# Fitting a nanobody to a helical face of a tail assembly chaperone

A surface that mixes hydrocarbon with charge asks two things of a binder. Its nonpolar side chains must be covered closely, and its charged groups must either find partners or stay in water. The site on this tail assembly chaperone is such a surface, mostly helical, with leucines and aromatic rings lying among arginines, lysines and a few acidic residues.

Target sequence: MTNILKQFDTVGASNQGAWLHLQLPDNGGPAYLDEAQKKPLRLKIKGPDSDEWTAFQRKAAKKNQDELEEDDNASVDADLFARMTLDTENIPDESGEGTRGKSYDELYQLYLDYKDIRIQALRFVLKRSNFTQPQQSG

Starting nanobody: EVKLVESGGGLVQPGGSLRLSCAASGSLSNFNIMGWYRQTPGKQRDLVADILLNWIIDYGDSVKGRFTISRDNTKNTVYLQMNSLKPEDTAVYYCYGEDKYDNEYWGQGTQVTVSS

Computed backbone of the complex, before any changes:
Amino acid sequence: MTNILKQFDTVGASNQGAWLHLQLPDNGGPAYLDEAQKKPLRLKIKGPDSDEWTAFQRKAAKKNQDELEEDDNASVDADLFARMTLDTENIPDESGEGTRGKSYDELYQLYLDYKDIRIQALRFVLKRSNFTQPQQSG
Amino acid sequence: EVKLVESGGGLVQPGGSLRLSCAASGSLSNFNIMGWYRQTPGKQRDLVADILLNWIIDYGDSVKGRFTISRDNTKNTVYLQMNSLKPEDTAVYYCYGEDKYDNEYWGQGTQVTVSS
């Protein structure tokens, strides 16, 4: 019998991460490299109970007493998501002829250069249902 | 039950300003996302602005530079300061919230009309 307590291992689910299928900014449709839709643009990102996210939330909570500034903190966010991203699929490099790997420097530059991707990653991590253990058979 | 109540809508001339308020019946610290959407007749609701985790603000392209979102956790209230209003800003404005359990909350809306 499968131990139902595994359903409560939200730290394990967060550390394993989940795939974000990037959406196009204009229509919200899923992004692909090809017209046949066989090469989705995806990022595997750690969840909200990861160490990286927990540390980030503590910094964000300290800021809630001040006026929010229009400054977007791009380098802080890029560092966070570069450290939280476990894998990539079909993410173009700068030339468009190849794809990006999962090194810190490539991910940092991706997140630094593309605010829309940072926002999608943030919204993805904020939705806890993206990071669940497999349900029992039913 | 958490409720969101908007206020501050009305009629204003082009170039004018309005300040919308959204009072939550519970603590804003329970919301991961708070913000504003708007809807014109015959169209879908569009993002105006939201605040994610008190950390990052996202504005719709058409309002960037003219509208400012803010929150006051002691009053459990989110504000939308709308400056340099245009006729195209005419819409029903909805307060929106999403809590840490992925539940979505919507206010009943407040009408903003920008007309000479």

All structures and effects on binding described here are computed estimates, and none has been tested by experiment. Each candidate is made from the parent sequence, the best design up to that point. Residues are numbered sequentially along each chain, without an antibody numbering scheme, and CDR1, CDR2 and CDR3 are the nanobody's variable loops.

## Asp50→Gln and Leu53→Trp

In the binder's CDR2, Asp50 forms a salt bridge with target Arg123, and Leu53 rests against target Trp53 and Leu126. Together, Asp50→Gln and Leu53→Trp are expected to lower affinity greatly. No reliable bound arrangement emerges, so lost charge and added bulk are only possible causes. The parent sequence stands.

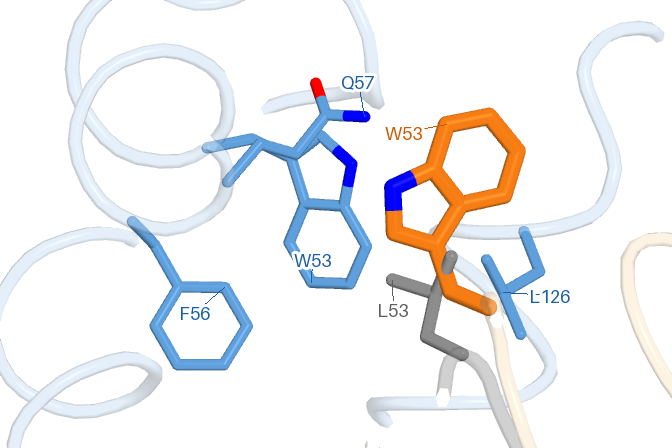
Leu53→Trp beside target Trp53, Phe56, Gln57 and Leu126, with the old side chain gray, the new one orange and target residues blue. Only one of the repeated predictions is pictured each time, with dashes for its possible hydrogen bonds; the text counts only contacts that most of the models share.

## Ile33→Ser and Trp55→Tyr

Ile33 in CDR1 touches target Leu126. Trp55 in CDR2 spreads over target Phe56, Ala60, Lys63, Asn73 and Val76 and hydrogen-bonds to Asp77. The candidate with Ile33→Ser and Trp55→Tyr is predicted to bind about as well as the parent sequence, which is retained.

The serine makes no lasting contact, while the tyrosine keeps target Asn73 and the bond to Asp77. The tryptophan's broad coverage therefore seems to bring little net benefit.

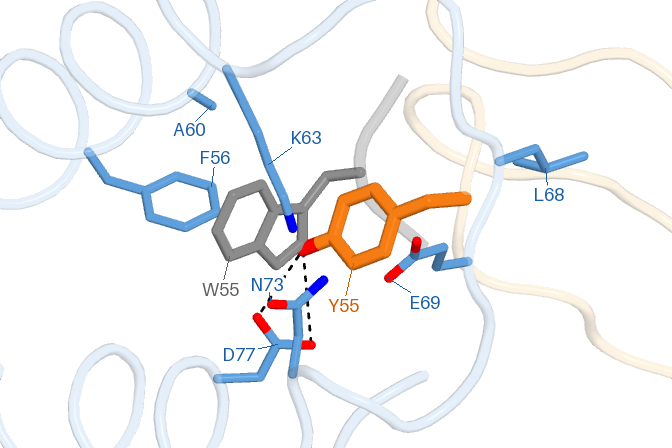
Trp55→Tyr among target Phe56, Ala60, Lys63, Asn73 and Asp77.

## Asp50→Glu and Leu52→Val

Binder Asp50 pairs with target Arg123, and nearby binder Leu52 lies across target Leu122, Arg123 and Leu126. With Asp50→Glu and Leu52→Val, the computed strength of binding shrinks sharply, and both are discarded.

The complex cannot be modelled with confidence. Since the mutations preserve charge and nonpolar character respectively, side-chain length or shape probably matters at one or both positions.

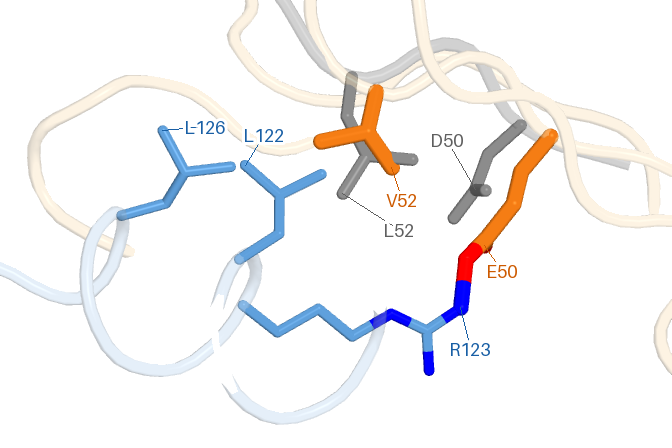
Leu52→Val and Asp50→Glu opposite target Leu122, Arg123 and Leu126.

## Asn32→Gly and Ile51→Leu

Asn32 in CDR1 contacts target Leu126, and Ile51 in CDR2 contacts target Leu68. Relative to the parent sequence, Asn32→Gly with Ile51→Leu makes the predicted interaction weaker, and neither is kept.

The new contacts are uncertain. Glycine may loosen CDR1, or leucine's different branching may disturb the base of CDR2.

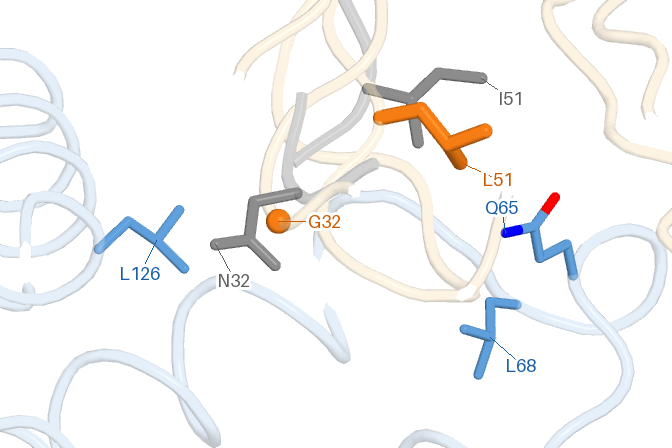
Asn32→Gly and Ile51→Leu with target Gln65, Leu68 and Leu126.

## Asn32→Met and Asn54→Met

Binder Asn32 sits against target Leu126, while Asn54 in CDR2 only grazes target Ala60, Asn64 and Leu68. Changing both to methionine is expected to lower affinity severely, leaving the parent sequence in place.

No dependable structure accounts for this. Asparagine often supports tight turns, so its replacement might alter the shape of either loop.

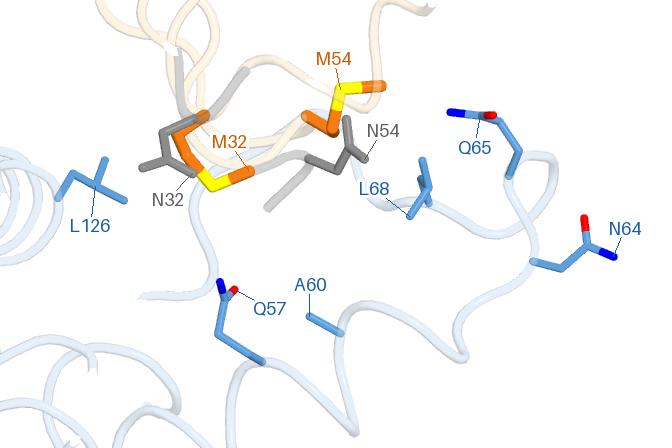
Asn54→Met and Asn32→Met near target Gln57, Ala60, Asn64, Leu68 and Leu126.

## Trp55→Gly and Ile56→Tyr

In CDR2, Trp55 covers the patch around target Phe56 and bonds to target Asp77, while Ile56 touches target Leu122. The candidate with Trp55→Gly and Ile56→Tyr is predicted to be by far the stronger binder, and it becomes the parent sequence.

Binder Tyr56 hydrogen-bonds to target Asp77 and Arg118 and lies along Arg118, Ile119 and Leu122. The glycine merely brushes target Leu68. The nanobody also shifts, bringing its Asn30, Asn32 and Leu53 to target Ala61, Gln57 and Ala60, respectively. Binder Ile33 and Leu53 draw back from target Leu126, and Leu53 also leaves target Trp53.

Tyrosine offers a ring for the nonpolar surface and a hydroxyl for the charged groups beside it. Removing the tryptophan plausibly gives it room, although the two contributions cannot be separated.

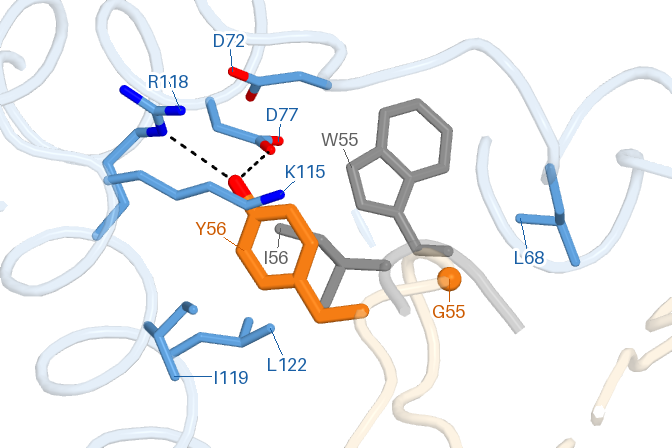
Ile56→Tyr and Trp55→Gly with target Leu68, Asp77, Arg118, Ile119 and Leu122.

## Leu52→Phe and Lys100→Arg

Binder Leu52 covers target Leu122, Arg123 and Leu126, and Lys100 in CDR3 hydrogen-bonds through its backbone to target Arg128. With Leu52→Phe and Lys100→Arg, modelled binding strength falls, and the pair is set aside.

The phenylalanine meets the same partners. The arginine keeps the backbone bond and gains a salt bridge to target Asp49, but approaches the like charge of target Arg128. Elsewhere, binder Asn32 loses a bond to the backbone of target Leu126, and binder Tyr56 and Arg71 lose packing against target Arg118 and Leu68. The larger ring may wedge the surfaces apart.

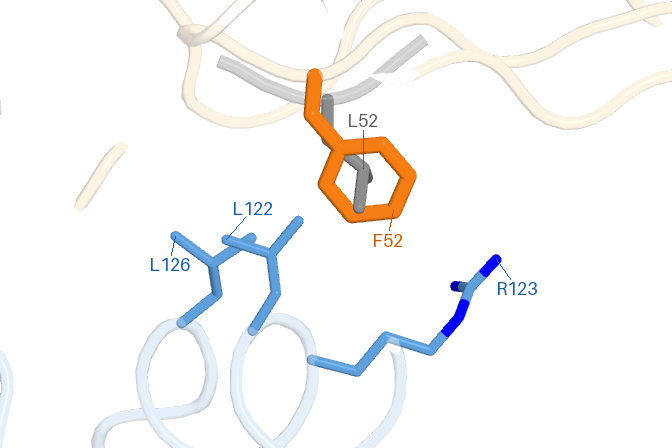
Leu52→Phe against target Leu122, Arg123 and Leu126.

## Leu53→Pro and Tyr56→Trp

Binder Leu53 now rests on target Gln57 and Ala60, and binder Tyr56 links target Asp77 and Arg118. Compared with the parent sequence, Leu53→Pro with Tyr56→Trp makes the computed interaction much weaker, so both are dropped.

The candidate has no well-defined placement. Proline could distort CDR2, and tryptophan is bulkier than tyrosine and lacks its hydroxyl.

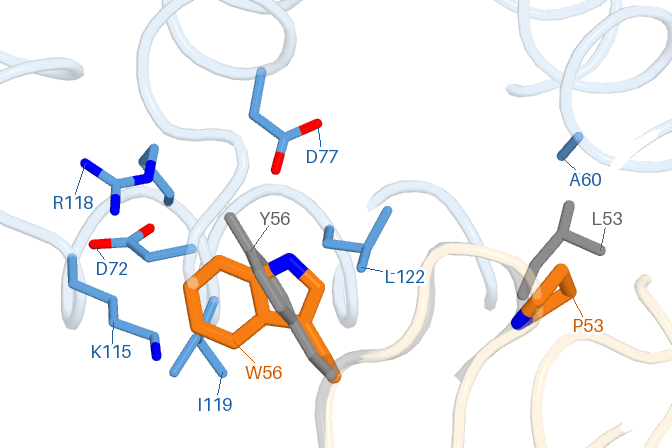
Tyr56→Trp and Leu53→Pro, laid onto the parent's pose, near target Ala60, Asp77, Arg118 and Leu122.

## Ile33→Thr and Asp102→Ser

Binder Ile33 lightly touches target Arg123 and Leu126. Asp102 in CDR3 lies against target Lys127 and Arg128, hydrogen-bonding to the backbone of Arg128 and Ser129 and to the Ser129 side chain. Ile33→Thr with Asp102→Ser is expected to lower affinity, and the parent sequence remains.

Neither new residue holds a steady contact, and binder Asn32, Glu98 and Lys100 lose their polar links to target Gln57, Lys127 and Arg128. A likely reading is that the carboxylate anchors CDR3 in a way that short, neutral serine cannot.

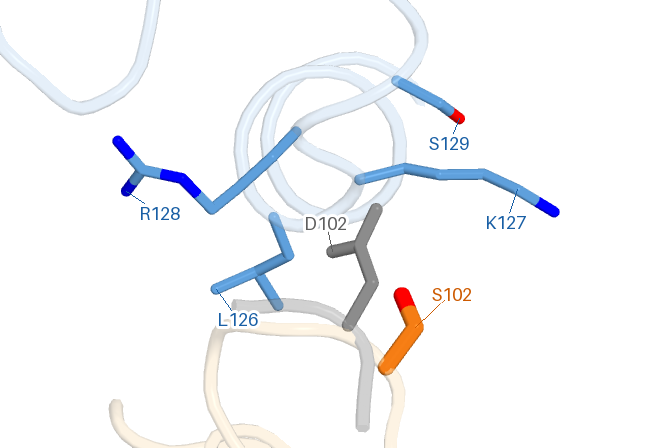
Asp102→Ser beside target Leu126, Lys127, Arg128 and Ser129.

## Asn30→Glu and Leu53→Ile

Asn30 in CDR1 contacts target Ala61, and binder Leu53 contacts Gln57 and Ala60 on the same target helix. The candidate with Asn30→Glu and Leu53→Ile is predicted to be much the weaker binder and goes no further.

The glutamate finds no stable partner, and the isoleucine only skims the target. The nanobody moves, gaining contacts that include a salt bridge from its Asp58 to target Arg123, while framework Ser70 and Arg71 lose target Gln65 and Leu68. The added charge, or branching nearer the backbone, may unseat it.

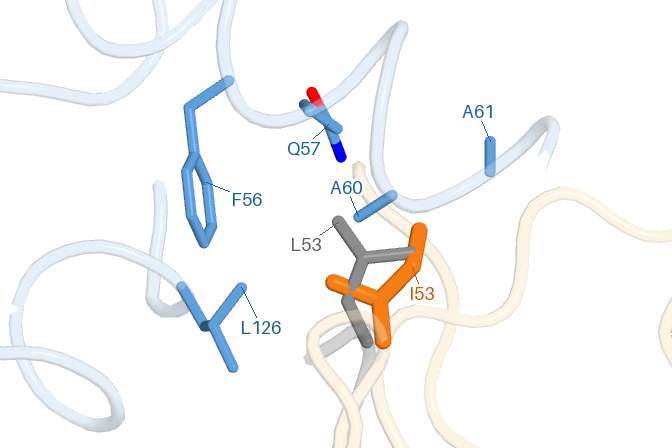
Leu53→Ile with target Phe56, Gln57, Ala60, Ala61 and Leu126.

## Asp50→Thr and Asp58→Arg

In CDR2, Asp50 forms its salt bridge with target Arg123, which binder Asp58 only just reaches. With Asp50→Thr and Asp58→Arg, predicted binding strength drops steeply, and neither is adopted.

No trustworthy complex results. Removing both acids and placing a positive charge near the target arginine would plausibly turn attraction into repulsion.

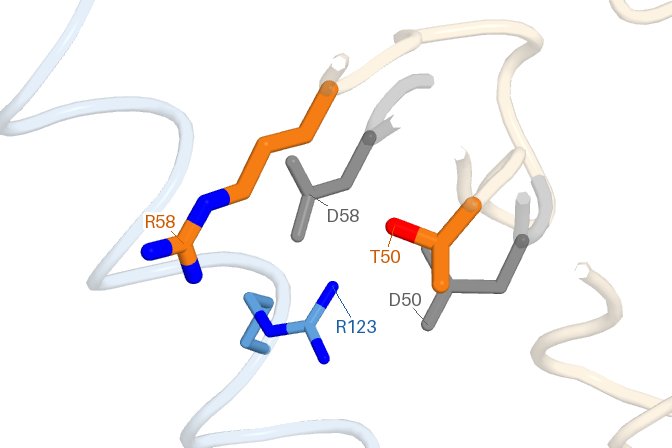
Asp58→Arg and Asp50→Thr around target Arg123.

## Asp50→Tyr and Asp58→Trp

The same binder aspartates facing target Arg123 are now exchanged for aromatic residues. Relative to the parent sequence, Asp50→Tyr with Asp58→Trp makes the modelled interaction far weaker, and the pair is rejected.

The binding geometry is again unresolved. Aromatic rings can stack on arginine, but here they apparently cannot stand in for small, charged partners.

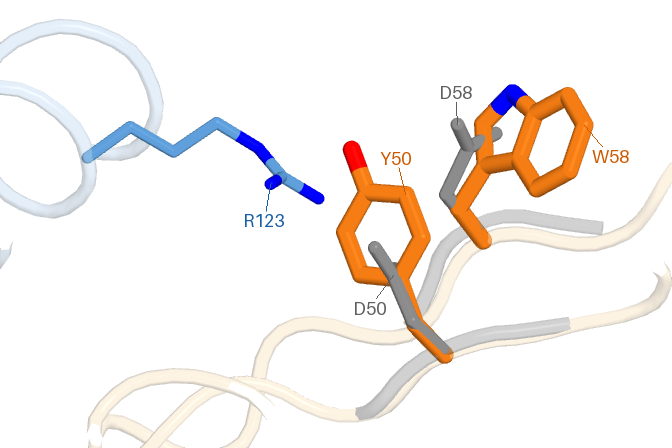
Asp50→Tyr and Asp58→Trp, laid onto the parent's pose, beside target Arg123.

## Asn32→Leu and Tyr56→Gln

Binder Asn32 hydrogen-bonds to target Gln57 and the Leu126 backbone, as binder Tyr56 does to target Asp77 and Arg118. Asn32→Leu with Tyr56→Gln is expected to reduce affinity, so the parent sequence is unchanged.

The leucine still touches target Gln57 and Leu126, and the glutamine touches target Ile119 and Leu122, but the hydrogen bonds disappear. Some packing is gained elsewhere and some framework packing is lost. Contact alone seems a poor substitute for matched polar groups.

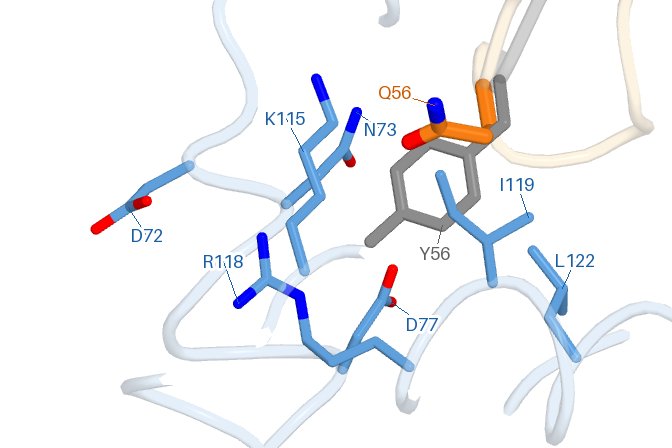
Tyr56→Gln among target Asp77, Lys115, Arg118, Ile119 and Leu122.

## Asn30→Ser and Lys100→Arg

Binder Asn30 rests on target Ala61, and the backbone of binder Lys100 bonds to target Arg128. The candidate with Asn30→Ser and Lys100→Arg is computed to be the stronger binder and becomes the parent sequence.

The serine only grazes target Ala61, and the arginine keeps the backbone bond while lying near the like charge of target Arg128. These contacts do not explain the gain. Because Lys100→Arg is tolerated here, Leu52→Phe looks the likelier cause of the earlier loss when those two were paired.

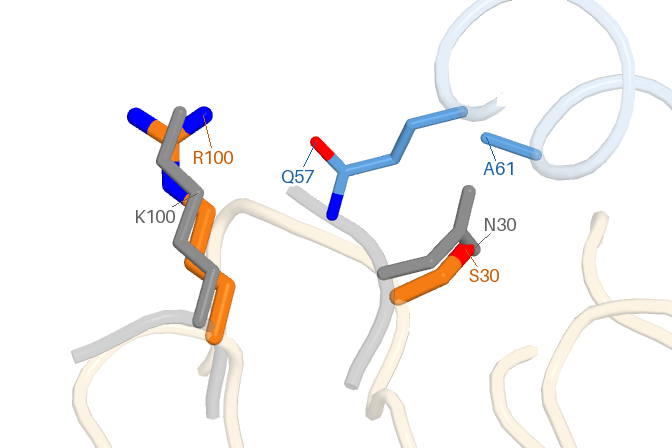
Lys100→Arg and Asn30→Ser with target Gln57 and Ala61.

## Tyr56→Met and Glu98→Trp

Binder Tyr56 bonds to target Asp77 and Arg118 and also nestles against Lys115, Ile119 and Leu122. Glu98 in CDR3 forms a salt bridge with target Lys127. With Tyr56→Met and Glu98→Trp, the expected strength of binding shrinks greatly, and both are discarded.

The methionine retains only target Ile119 and Leu122, and the tryptophan scarcely meets target Leu126 and Lys127. Binder Asn32 also loses its bond to the target backbone. The missing polar interactions probably outweigh new framework packing against target Gln65.

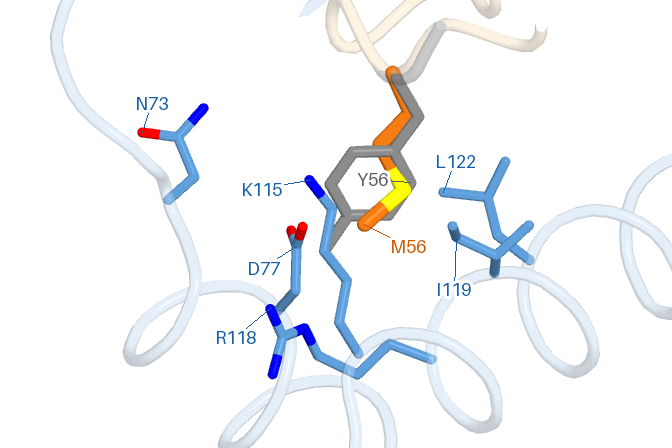
Tyr56→Met near target Asp77, Lys115, Arg118, Ile119 and Leu122.

## Leu28→Ser and Tyr101→Asp

Leu28 in CDR1 has no persistent contact with the target, and Tyr101 in CDR3 brushes target Arg128. Relative to the parent sequence, Leu28→Ser with Tyr101→Asp makes the predicted interaction stronger, and both are carried forward.

The aspartate forms a salt bridge with target Arg128, the serine still has no steady partner, and binder Leu53 gains packing against target Trp53 and Phe56. The charge pair is the most direct explanation, though the serine may contribute by influencing its loop.

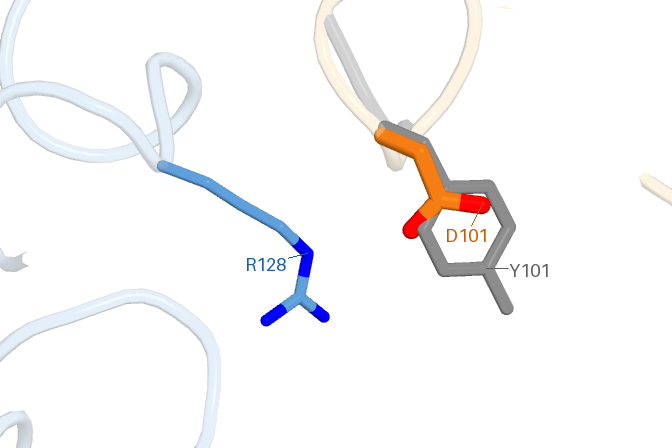
Tyr101→Asp beside target Arg128.

## Asn54→Gly and Tyr56→Met

Binder Asn54 now lies against target Phe56 and Leu122 and, like binder Tyr56, hydrogen-bonds to target Asp77. Asn54→Gly with Tyr56→Met is expected to lower affinity greatly, and the parent sequence is kept.

No convincing bound structure is found. The mutations remove both side chains that bond to target Asp77, which may leave its charge poorly satisfied.

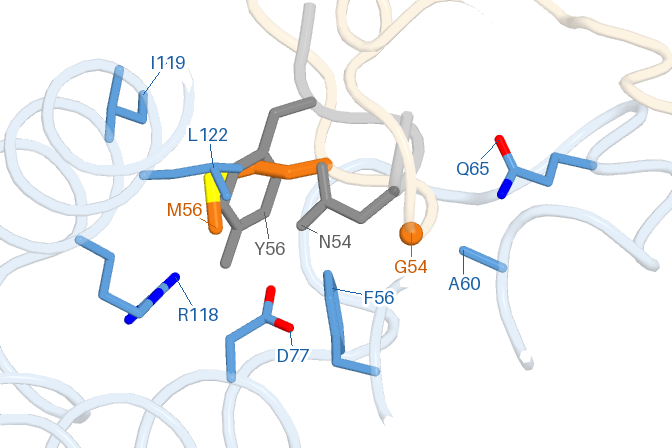
Tyr56→Met and Asn54→Gly with target Phe56, Asp77, Arg118 and Leu122.

## The resulting design

The best design carries Leu28→Ser, Asn30→Ser, Trp55→Gly, Ile56→Tyr, Lys100→Arg and Tyr101→Asp. It is predicted to bind far more strongly than the starting nanobody, and its interface is modelled with confidence.

Final sequence: EVKLVESGGGLVQPGGSLRLSCAASGSSSSFNIMGWYRQTPGKQRDLVADILLNGYIDYGDSVKGRFTISRDNTKNTVYLQMNSLKPEDTAVYYCYGEDRDDNEYWGQGTQVTVSS

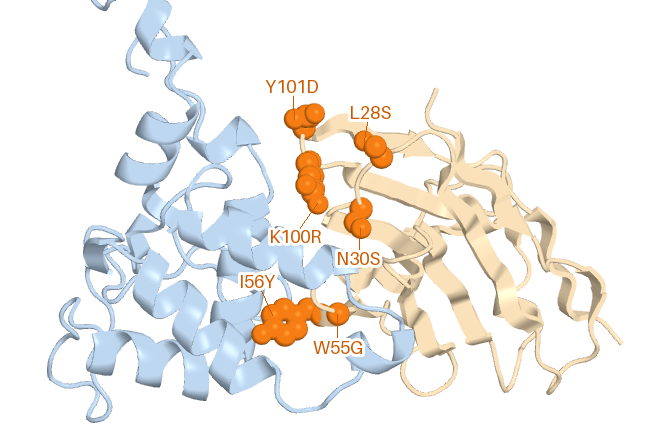
The whole final complex, with the target pale blue, the binder pale orange and side chains that differ from the start as orange spheres.

## What this target asks of a binder

In CDR2, the predictions favor tyrosine at position 56 next to glycine at 55. The ring covers target Ile119 and Leu122, while the hydroxyl reaches target Asp77 and Arg118. They also favor binder Asn54 as a further partner for target Asp77, binder Asp50 opposite target Arg123, and leucines at binder positions 52 and 53 against the helices.

In CDR3, acidic side chains at 98, 101 and 102 are preferred, matching the target stretch from Lys127 to Ser129. Binder Asn32 supplies hydrogen bonds from CDR1, and framework residues 70 to 74 lie along the target between Ala60 and Leu68.

The predictions discourage replacing binder Asp50 or Tyr56, reshaping the leucines at 52 and 53, and trading matched polar groups for nonpolar bulk. Since every mutation comes with a partner, these preferences are firmest where several candidates agree, as they do at binder positions 50 and 56.